# Nanobody substitutions against Gp368

The target is Gp368 from Donellivirus gee: MTIDKFKSGFLGSPSILVSTANVELVEDGVNFKEFSFFNYQSCTIQINDSSPIYLAAEQGFSYASLHNGKLLYSFIINNADVSYNWIGAIKYVTIRR

The starting nanobody, numbered sequentially like the target, is: QVQLVETGGGSVQAGDSLTLSCAASERLSNTYMIGWYRQVPGKEREPVAALNVDFGFTNYADSVEGRFTISRDNAKNTMYLRMSSLKPEDTAVYYCAAHVYSGSGVNESYWGQGTQVTVSS

Structure prediction before any mutation:
């Protein structure tokens, strides 16, 4: 068995955090149906192995999956020294057993 | 022409509590995050507390975690910062801000004029 479903829940930053270069915010196996991110300085981000996406200071990023569309499973902040916070609503977590 | 106005600042002793208020002159549609920042003269303004409007989720700077609480009264267009167990290092000018998402990826931020908080040892 390679999949466990988690009915609902949230994960997010425990405080206002400061990035390291190319920090990955999403733990392996976690899939979000909704995601909200706020950057205090400008940065680039990558979502689900995307090309870098520029965010101006205080621009933020929000995502909500329509129906059972594509889920967010990776969120990278490319720049170090960016202050940020985030929260996401879990769709499910895949745990390998 | 939205204006944010902070009130409630003042001088207190270490260990005291203080509540700051930030009133908006009108409702800001599409606000996705509200926050409190502080600035000590000669230093950059730093974030203190944030409330994600969509999720109702709060985050704090490590230096104030467990002591400060951000909240919002939607009916009054007012947000609050409840500060307890104040320390001399909390002395600063405190600013409230509303961060508005335009839907086009261009965000706007509205700032108050600031209120002084002074904590004596």
């Amino acid at each position: 068995m390679t999949i466990d479903k988690f009915k609902s829940g949230f994960l997010g930053s425990p405080s206002i955090l400061v990035s390291t270069a190319n920090v990955e915010l999403v733990e392996d196996g976690v899939n979000f149906k909704e995601f909200s991110f706020f950057n205090y300085q400008s940065c680039t981000i990558q979502i689900n192995d995307s090309s870098p996406i520029y965010l101006a200071a205080e621009q933020g990023f929000s995502y909500a999956s329509l129906h059972n569309g594509k889920l967010l499973y990776s969120f990278i902040i490319n720049n170090a020294d960016v202050s940020y916070n985030w929260i996401g609503a879990i769709k499910y977590v895949t745990i390998r057993r | 022409q939205v204006q944010l106005v902070e009130t409630g600042g003042g001088s207190v002793q270490a260990g005291d509590s203080l509540t700051l208020s930030c009133a908006a002159s009108e409702r800001l549609s599409n606000t996705y995050m509200i926050g409190w920042y502080r600035q000590v003269p000669g230093k950059e303004r730093e974030p203190v507390a944030a409330l994600n409007v969509d999720f109702g989720f709060t985050n704090y700077a490590d230096s104030v975690e467990g002591r400060f609480t951000i909240s919002r009264d939607n009916a009054k267009n007012t947000m609050y910062l409840r500060m307890s167990s104040l320390k001399p290092e909390d002395t600063a000018v405190y600013y409230c801000a509303a961060h508005v998402y335009s839907g086009s990826g261009v965000n706007e931020s509205y700032w108050g004029q600031g209120t002084q908080v002074t904590v004596s040892s």

All structures and binding effects described here are predicted by computation, not measured.

## 1. Position 32

The binder's Y32, in CDR1, packs against target F38 and hydrogen-bonds to the backbone of E58 and Q59. How does Y to D at position 32 compare with the parent sequence, the best design so far?

The calculation disfavors it, so the parent stays. No reliable binding pose emerges. Aspartate probably cannot replace the ring's packing, and it brings negative charge near target E58.

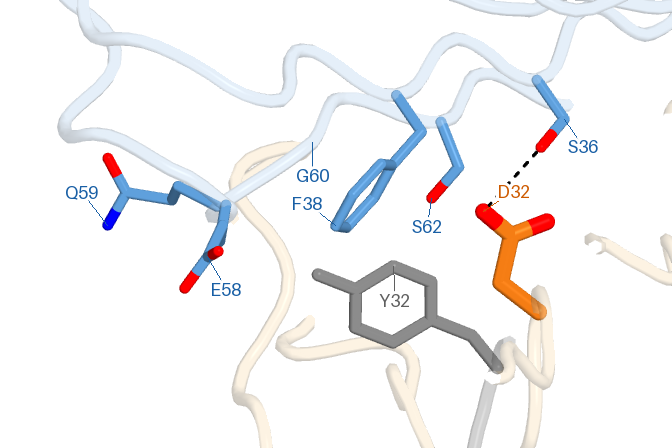
Y to D at position 32 near target F38, E58 and Q59, with the old side chain gray, the new one orange and target residues blue. These views use one predicted model apiece and draw its polar contacts as dashes; a bond that most other predictions lack is treated as absent in the text.

## 2. Position 109

In CDR3, S109 hydrogen-bonds to target E58. What follows from S to N at position 109?

This design is disfavored and dropped, with its placement uncertain. The longer amide may not reproduce serine's bond in this parent.

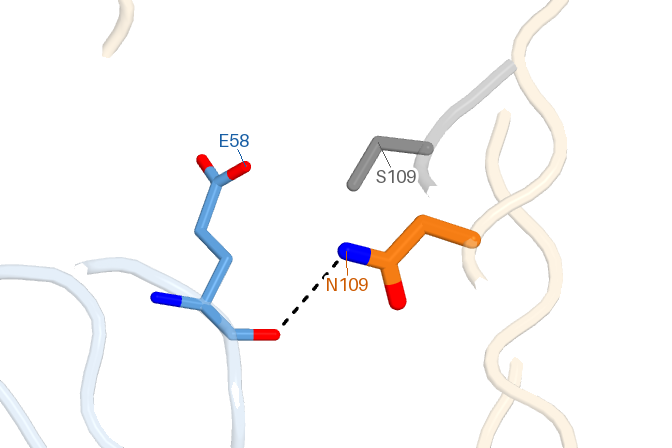
S to N at position 109 beside target E58.

## 3. Position 55

F55, in CDR2, rests against target F10, E34, S36 and I87. What does F to T at position 55 do?

The calculation strongly disfavors it, and the parent stands. No dependable pose is found, probably because threonine is too small to cover this partly hydrophobic patch.

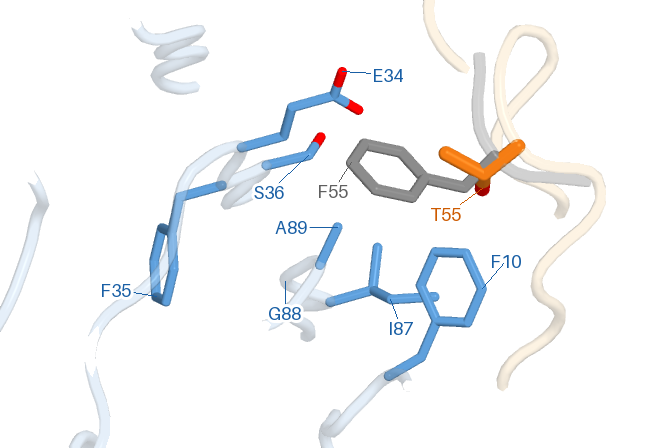
F to T at position 55 near target F10, E34, S36 and I87.

## 4. Position 59

N59, in CDR2, hydrogen-bonds to the side chain and backbone of target S13 and packs against S15 and N85. How does N to K at position 59 fare?

It is strongly disfavored and discarded. The docking is uncertain. Lysine is longer and only donates hydrogen bonds, so it may fit poorly where a compact amide can both donate and accept.

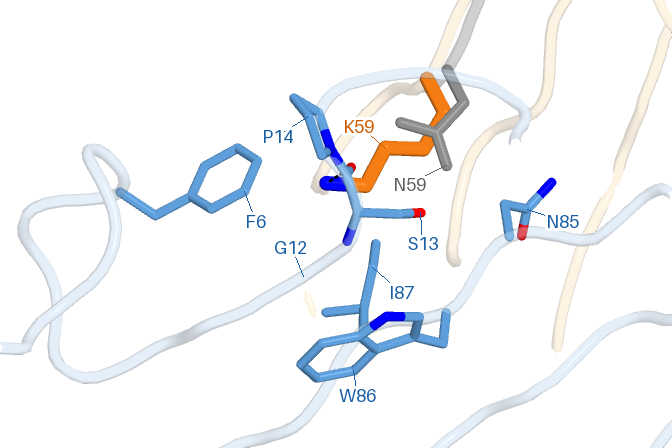
N to K at position 59 near target S13, P14 and N85.

## 5. Position 52

Another CDR2 residue, N52, hydrogen-bonds to target S36. What happens with N to H at position 52?

The calculation disfavors the substitution, so asparagine stays. No clear pose results, and the bulkier ring may be unable to bond at the same angle.

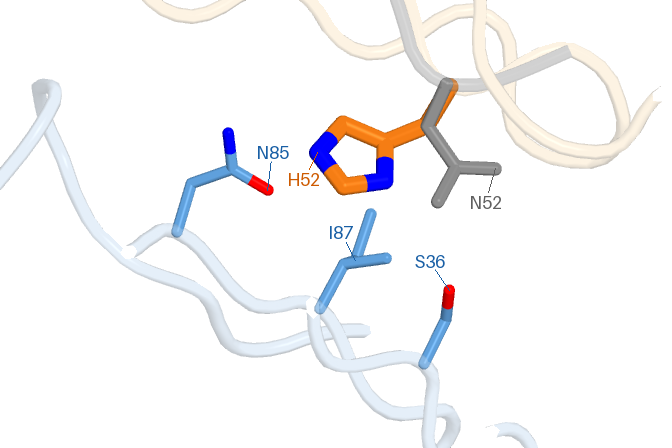
N to H at position 52 near target S36, N85 and I87.

## 6. Positions 29 and 30

Neither S29 nor N30, in CDR1, touches the target consistently. What comes of S to D at position 29 with N to D at position 30?

The pair is strongly disfavored and dropped, and no reliable pose appears. The contacts do not explain this, and neither substitution is tested alone.

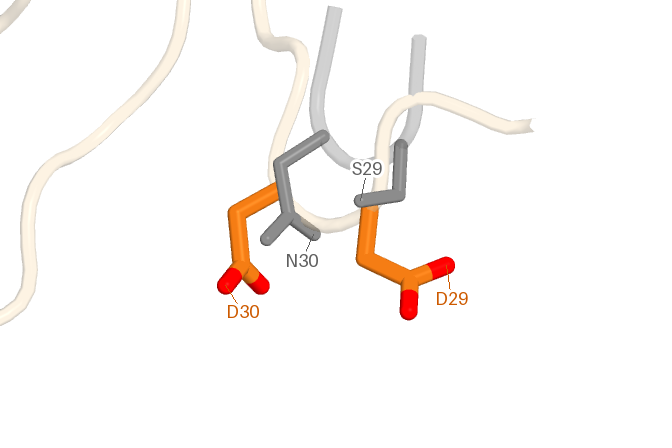
S to D at position 29 and N to D at position 30, with no target residue close enough to draw.

## 7. Positions 59 and 105

N59 bonds to target S13, while G105 in CDR3 only grazes target Q59. How does N to T at position 59 do alongside G to Y at position 105?

The calculation disfavors the combination, leaving the parent in place. The pose is unresolved. Threonine may miss asparagine's bonds, or tyrosine may restrict the loop, but the effects cannot be separated.

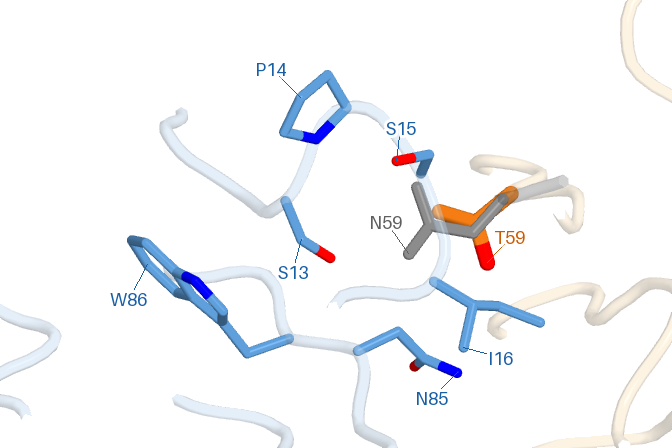
N to T at position 59 near target S13, S15 and N85.

## 8. Position 59

N59 lies against target S13, S15 and N85. What is the effect of N to Y at position 59?

Strongly disfavored by the calculation, this design is set aside. It has no trustworthy pose, and the ring is probably too large for this polar site.

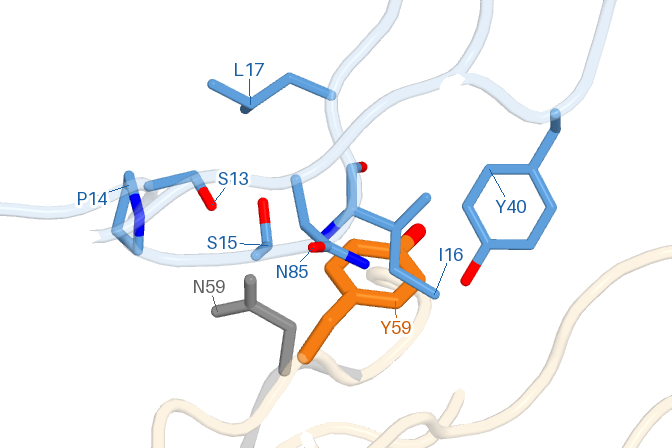
N to Y at position 59 near target S13, S15, I16 and N85.

## 9. Position 109

S109 offers its hydroxyl to target E58. How does S to R at position 109 compare?

It is strongly disfavored, so serine remains. No convincing pose forms. Arginine can pair with glutamate, but may be too long to do so here.

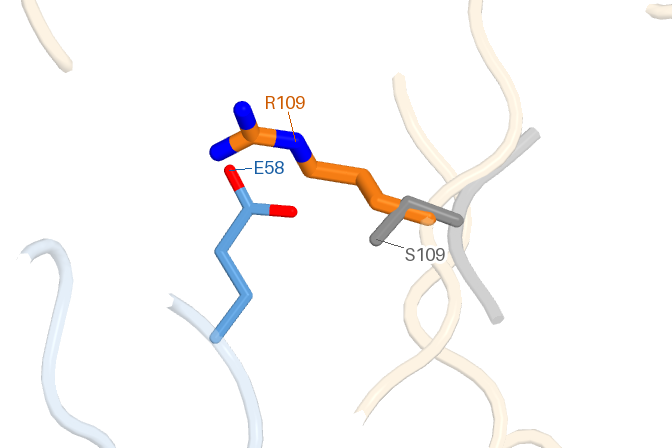
S to R at position 109 beside target E58.

## 10. Position 33

M33, in CDR1, packs against target F38. What results from M to Q at position 33?

The calculation strongly favors this design, which becomes the parent sequence. Q33 keeps the F38 contact and adds hydrogen bonds to target Y40 and N85. Glutamine is close to methionine in size, so it probably fills the same space while satisfying polar neighbors.

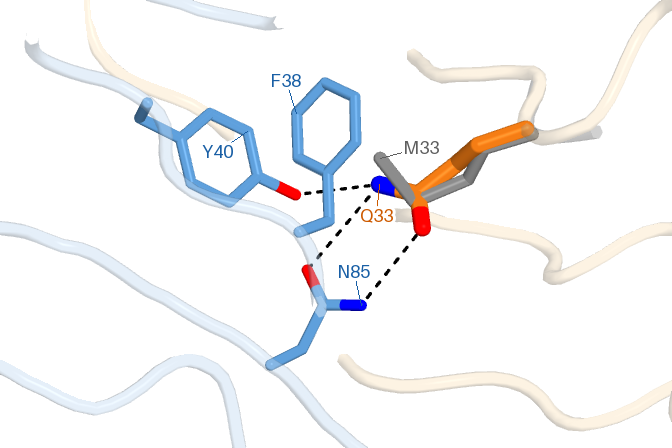
M to Q at position 33 near target F38, Y40 and N85.

## 11. Position 99

H99, in CDR3, sits against target F38 and E58. What does H to I at position 99 bring?

The substitution is strongly disfavored and not kept. Its pose is uncertain. A flat, polar ring probably suits these aromatic and acidic neighbors better than a branched hydrocarbon.

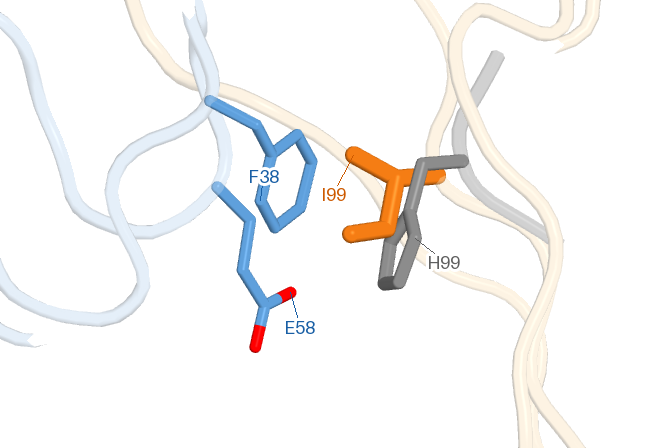
H to I at position 99 near target F38 and E58.

## 12. Positions 107 and 109

In CDR3, N107 packs against and hydrogen-bonds to target Q59, while S109 bonds to E58. What follows from N to D at position 107 plus S to I at position 109?

The calculation strongly disfavors the pair, and both are dropped. No reliable pose remains. Each removes a side-chain hydrogen-bond donor, and aspartate may repel target E58, but their separate roles are unknown.

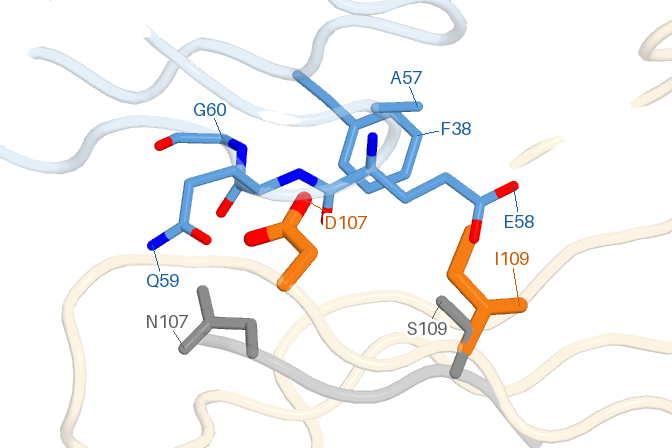
N to D at position 107 and S to I at position 109 near target E58 and Q59.

## 13. Position 59

N59 still hydrogen-bonds to target S13. How does N to L at position 59 perform?

This design is strongly disfavored and discarded, with no settled pose. Leucine resembles asparagine in shape but lacks its amide, suggesting that shape alone is insufficient.

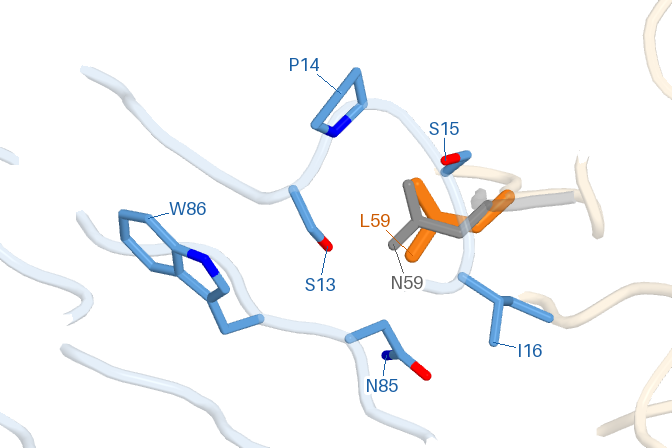
N to L at position 59 near target S13, S15 and N85.

## 14. Position 33

Q33 touches target F38 and bonds to Y40 and N85. What happens with Q to R at position 33?

The calculation strongly disfavors it, so glutamine stays. The placement is unclear. Arginine may be too long or too charged for a site that accommodates methionine and glutamine.

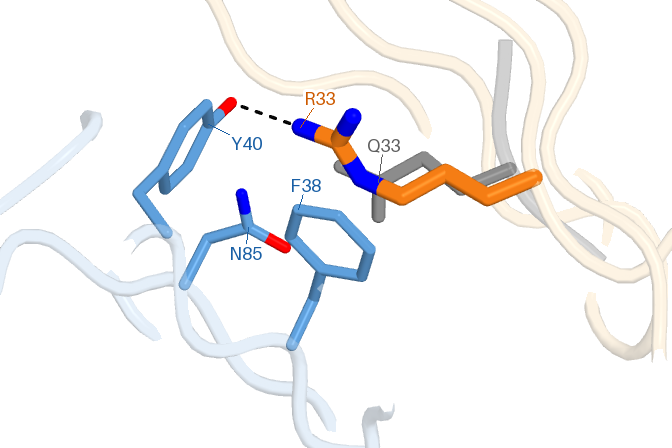
Q to R at position 33 near target F38, Y40 and N85.

## 15. Positions 32 and 59

Y32 contacts target F38 and the backbone of E58 and Q59, while N59 bonds to target S13. What comes of Y to F at position 32 with N to L at position 59?

Together they are strongly disfavored, and the parent is retained. The modelled binder shifts, putting F32 against target T44, P52, I53 and Y54. L59 has no steady contact, and binder Y101 loses a hydrogen bond to target S62. Leucine is strongly disfavored alone, so it could account for the result.

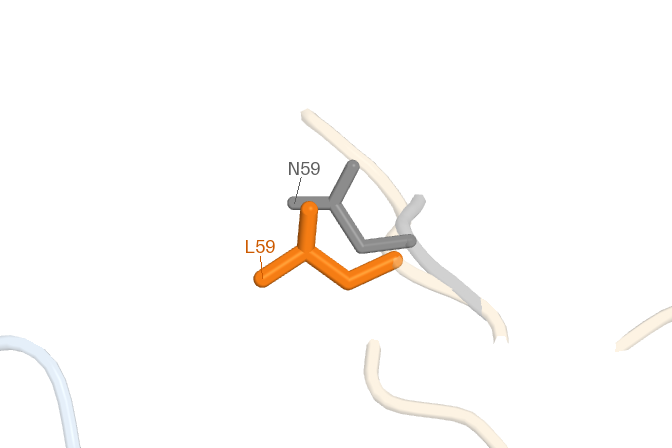
N to L at position 59, with no target residue close enough to draw.

## 16. Position 57

In the parent sequence, CDR2's F57 packs against target I87. How does F to Y at position 57 fare?

It is favored by the calculation and joins Q33 in the new parent. Y57 packs against target G12 and I87 and hydrogen-bonds to the S13 backbone, while binder N52 gains contact with I87. The hydroxyl probably adds an anchor without sacrificing the ring's packing.

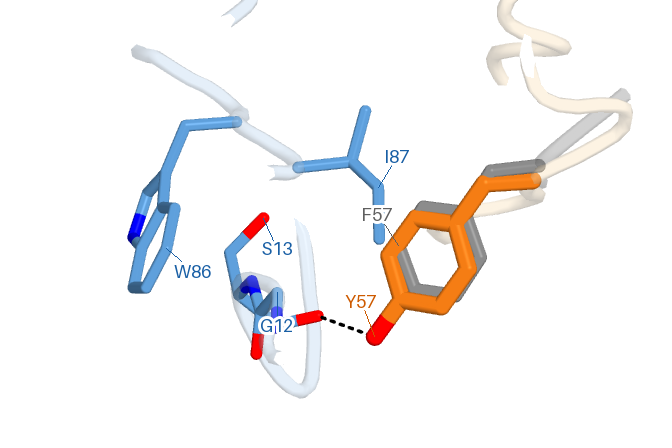
F to Y at position 57 near target G12, S13 and I87.

## 17. Positions 32 and 109

Y32 meets target F38 and bonds to the backbone of E58 and Q59, while S109 bonds to E58. What results from Y to F at position 32 with S to N at position 109?

The calculation favors this design, and both substitutions are kept. F32 packs against target F37, F38, F61 and S62, while N109 only brushes E58. Aromatic packing may outweigh the lost hydrogen bonds. N109 alone is disfavored in an earlier parent, but F32 is never tested alone, so neither can take the credit.

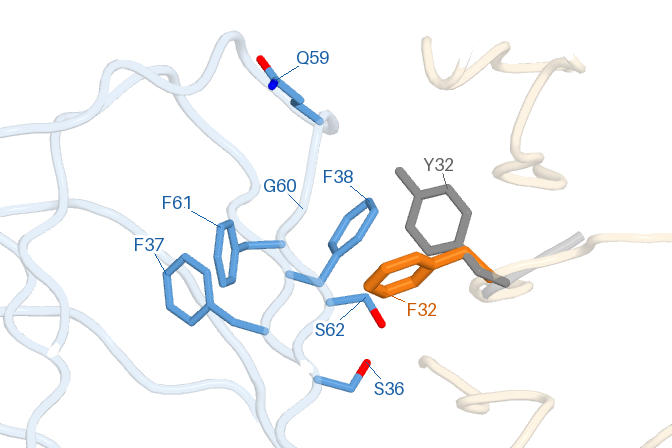
Y to F at position 32 near target F37, F38, F61 and S62.

## The best design and what Gp368 wants

The best design carries F32, Q33, Y57 and N109. It is strongly favored over the start, and its predicted interface is confident.

Its sequence is: QVQLVETGGGSVQAGDSLTLSCAASERLSNTFQIGWYRQVPGKEREPVAALNVDFGYTNYADSVEGRFTISRDNAKNTMYLRMSSLKPEDTAVYYCAAHVYSGSGVNENYWGQGTQVTVSS

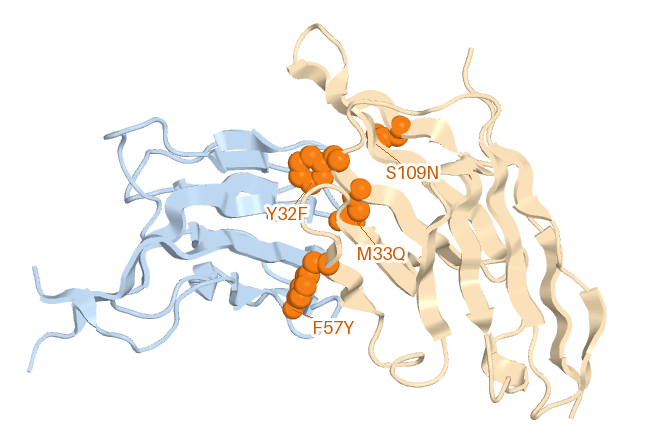
The final complex, with the target pale blue, the binder pale orange and side chains that differ from the start as orange spheres.

Around target F38, the predictions favor an aromatic ring at binder position 32, histidine at 99, and glutamine at 33, which also bonds to target Y40 and N85. Near target I87, they favor F55, a small amide at 52, and Y57, whose hydroxyl can reach the S13 backbone. N59 bonds to target S13 too, and every design replacing it is disfavored.

The binder's framework contributes contacts that no substitution tests: Y37 and P47 pack against target Y40, Y60 pairs with the I16 backbone, and D62 bonds to S15.

The predictions argue against replacing the rings at 32, 55 and 99 with smaller nonaromatic side chains, placing long, positively charged residues at 33, 59 or 109, and putting aspartates at both 29 and 30. They favor adding hydrogen bonds where existing packing is preserved.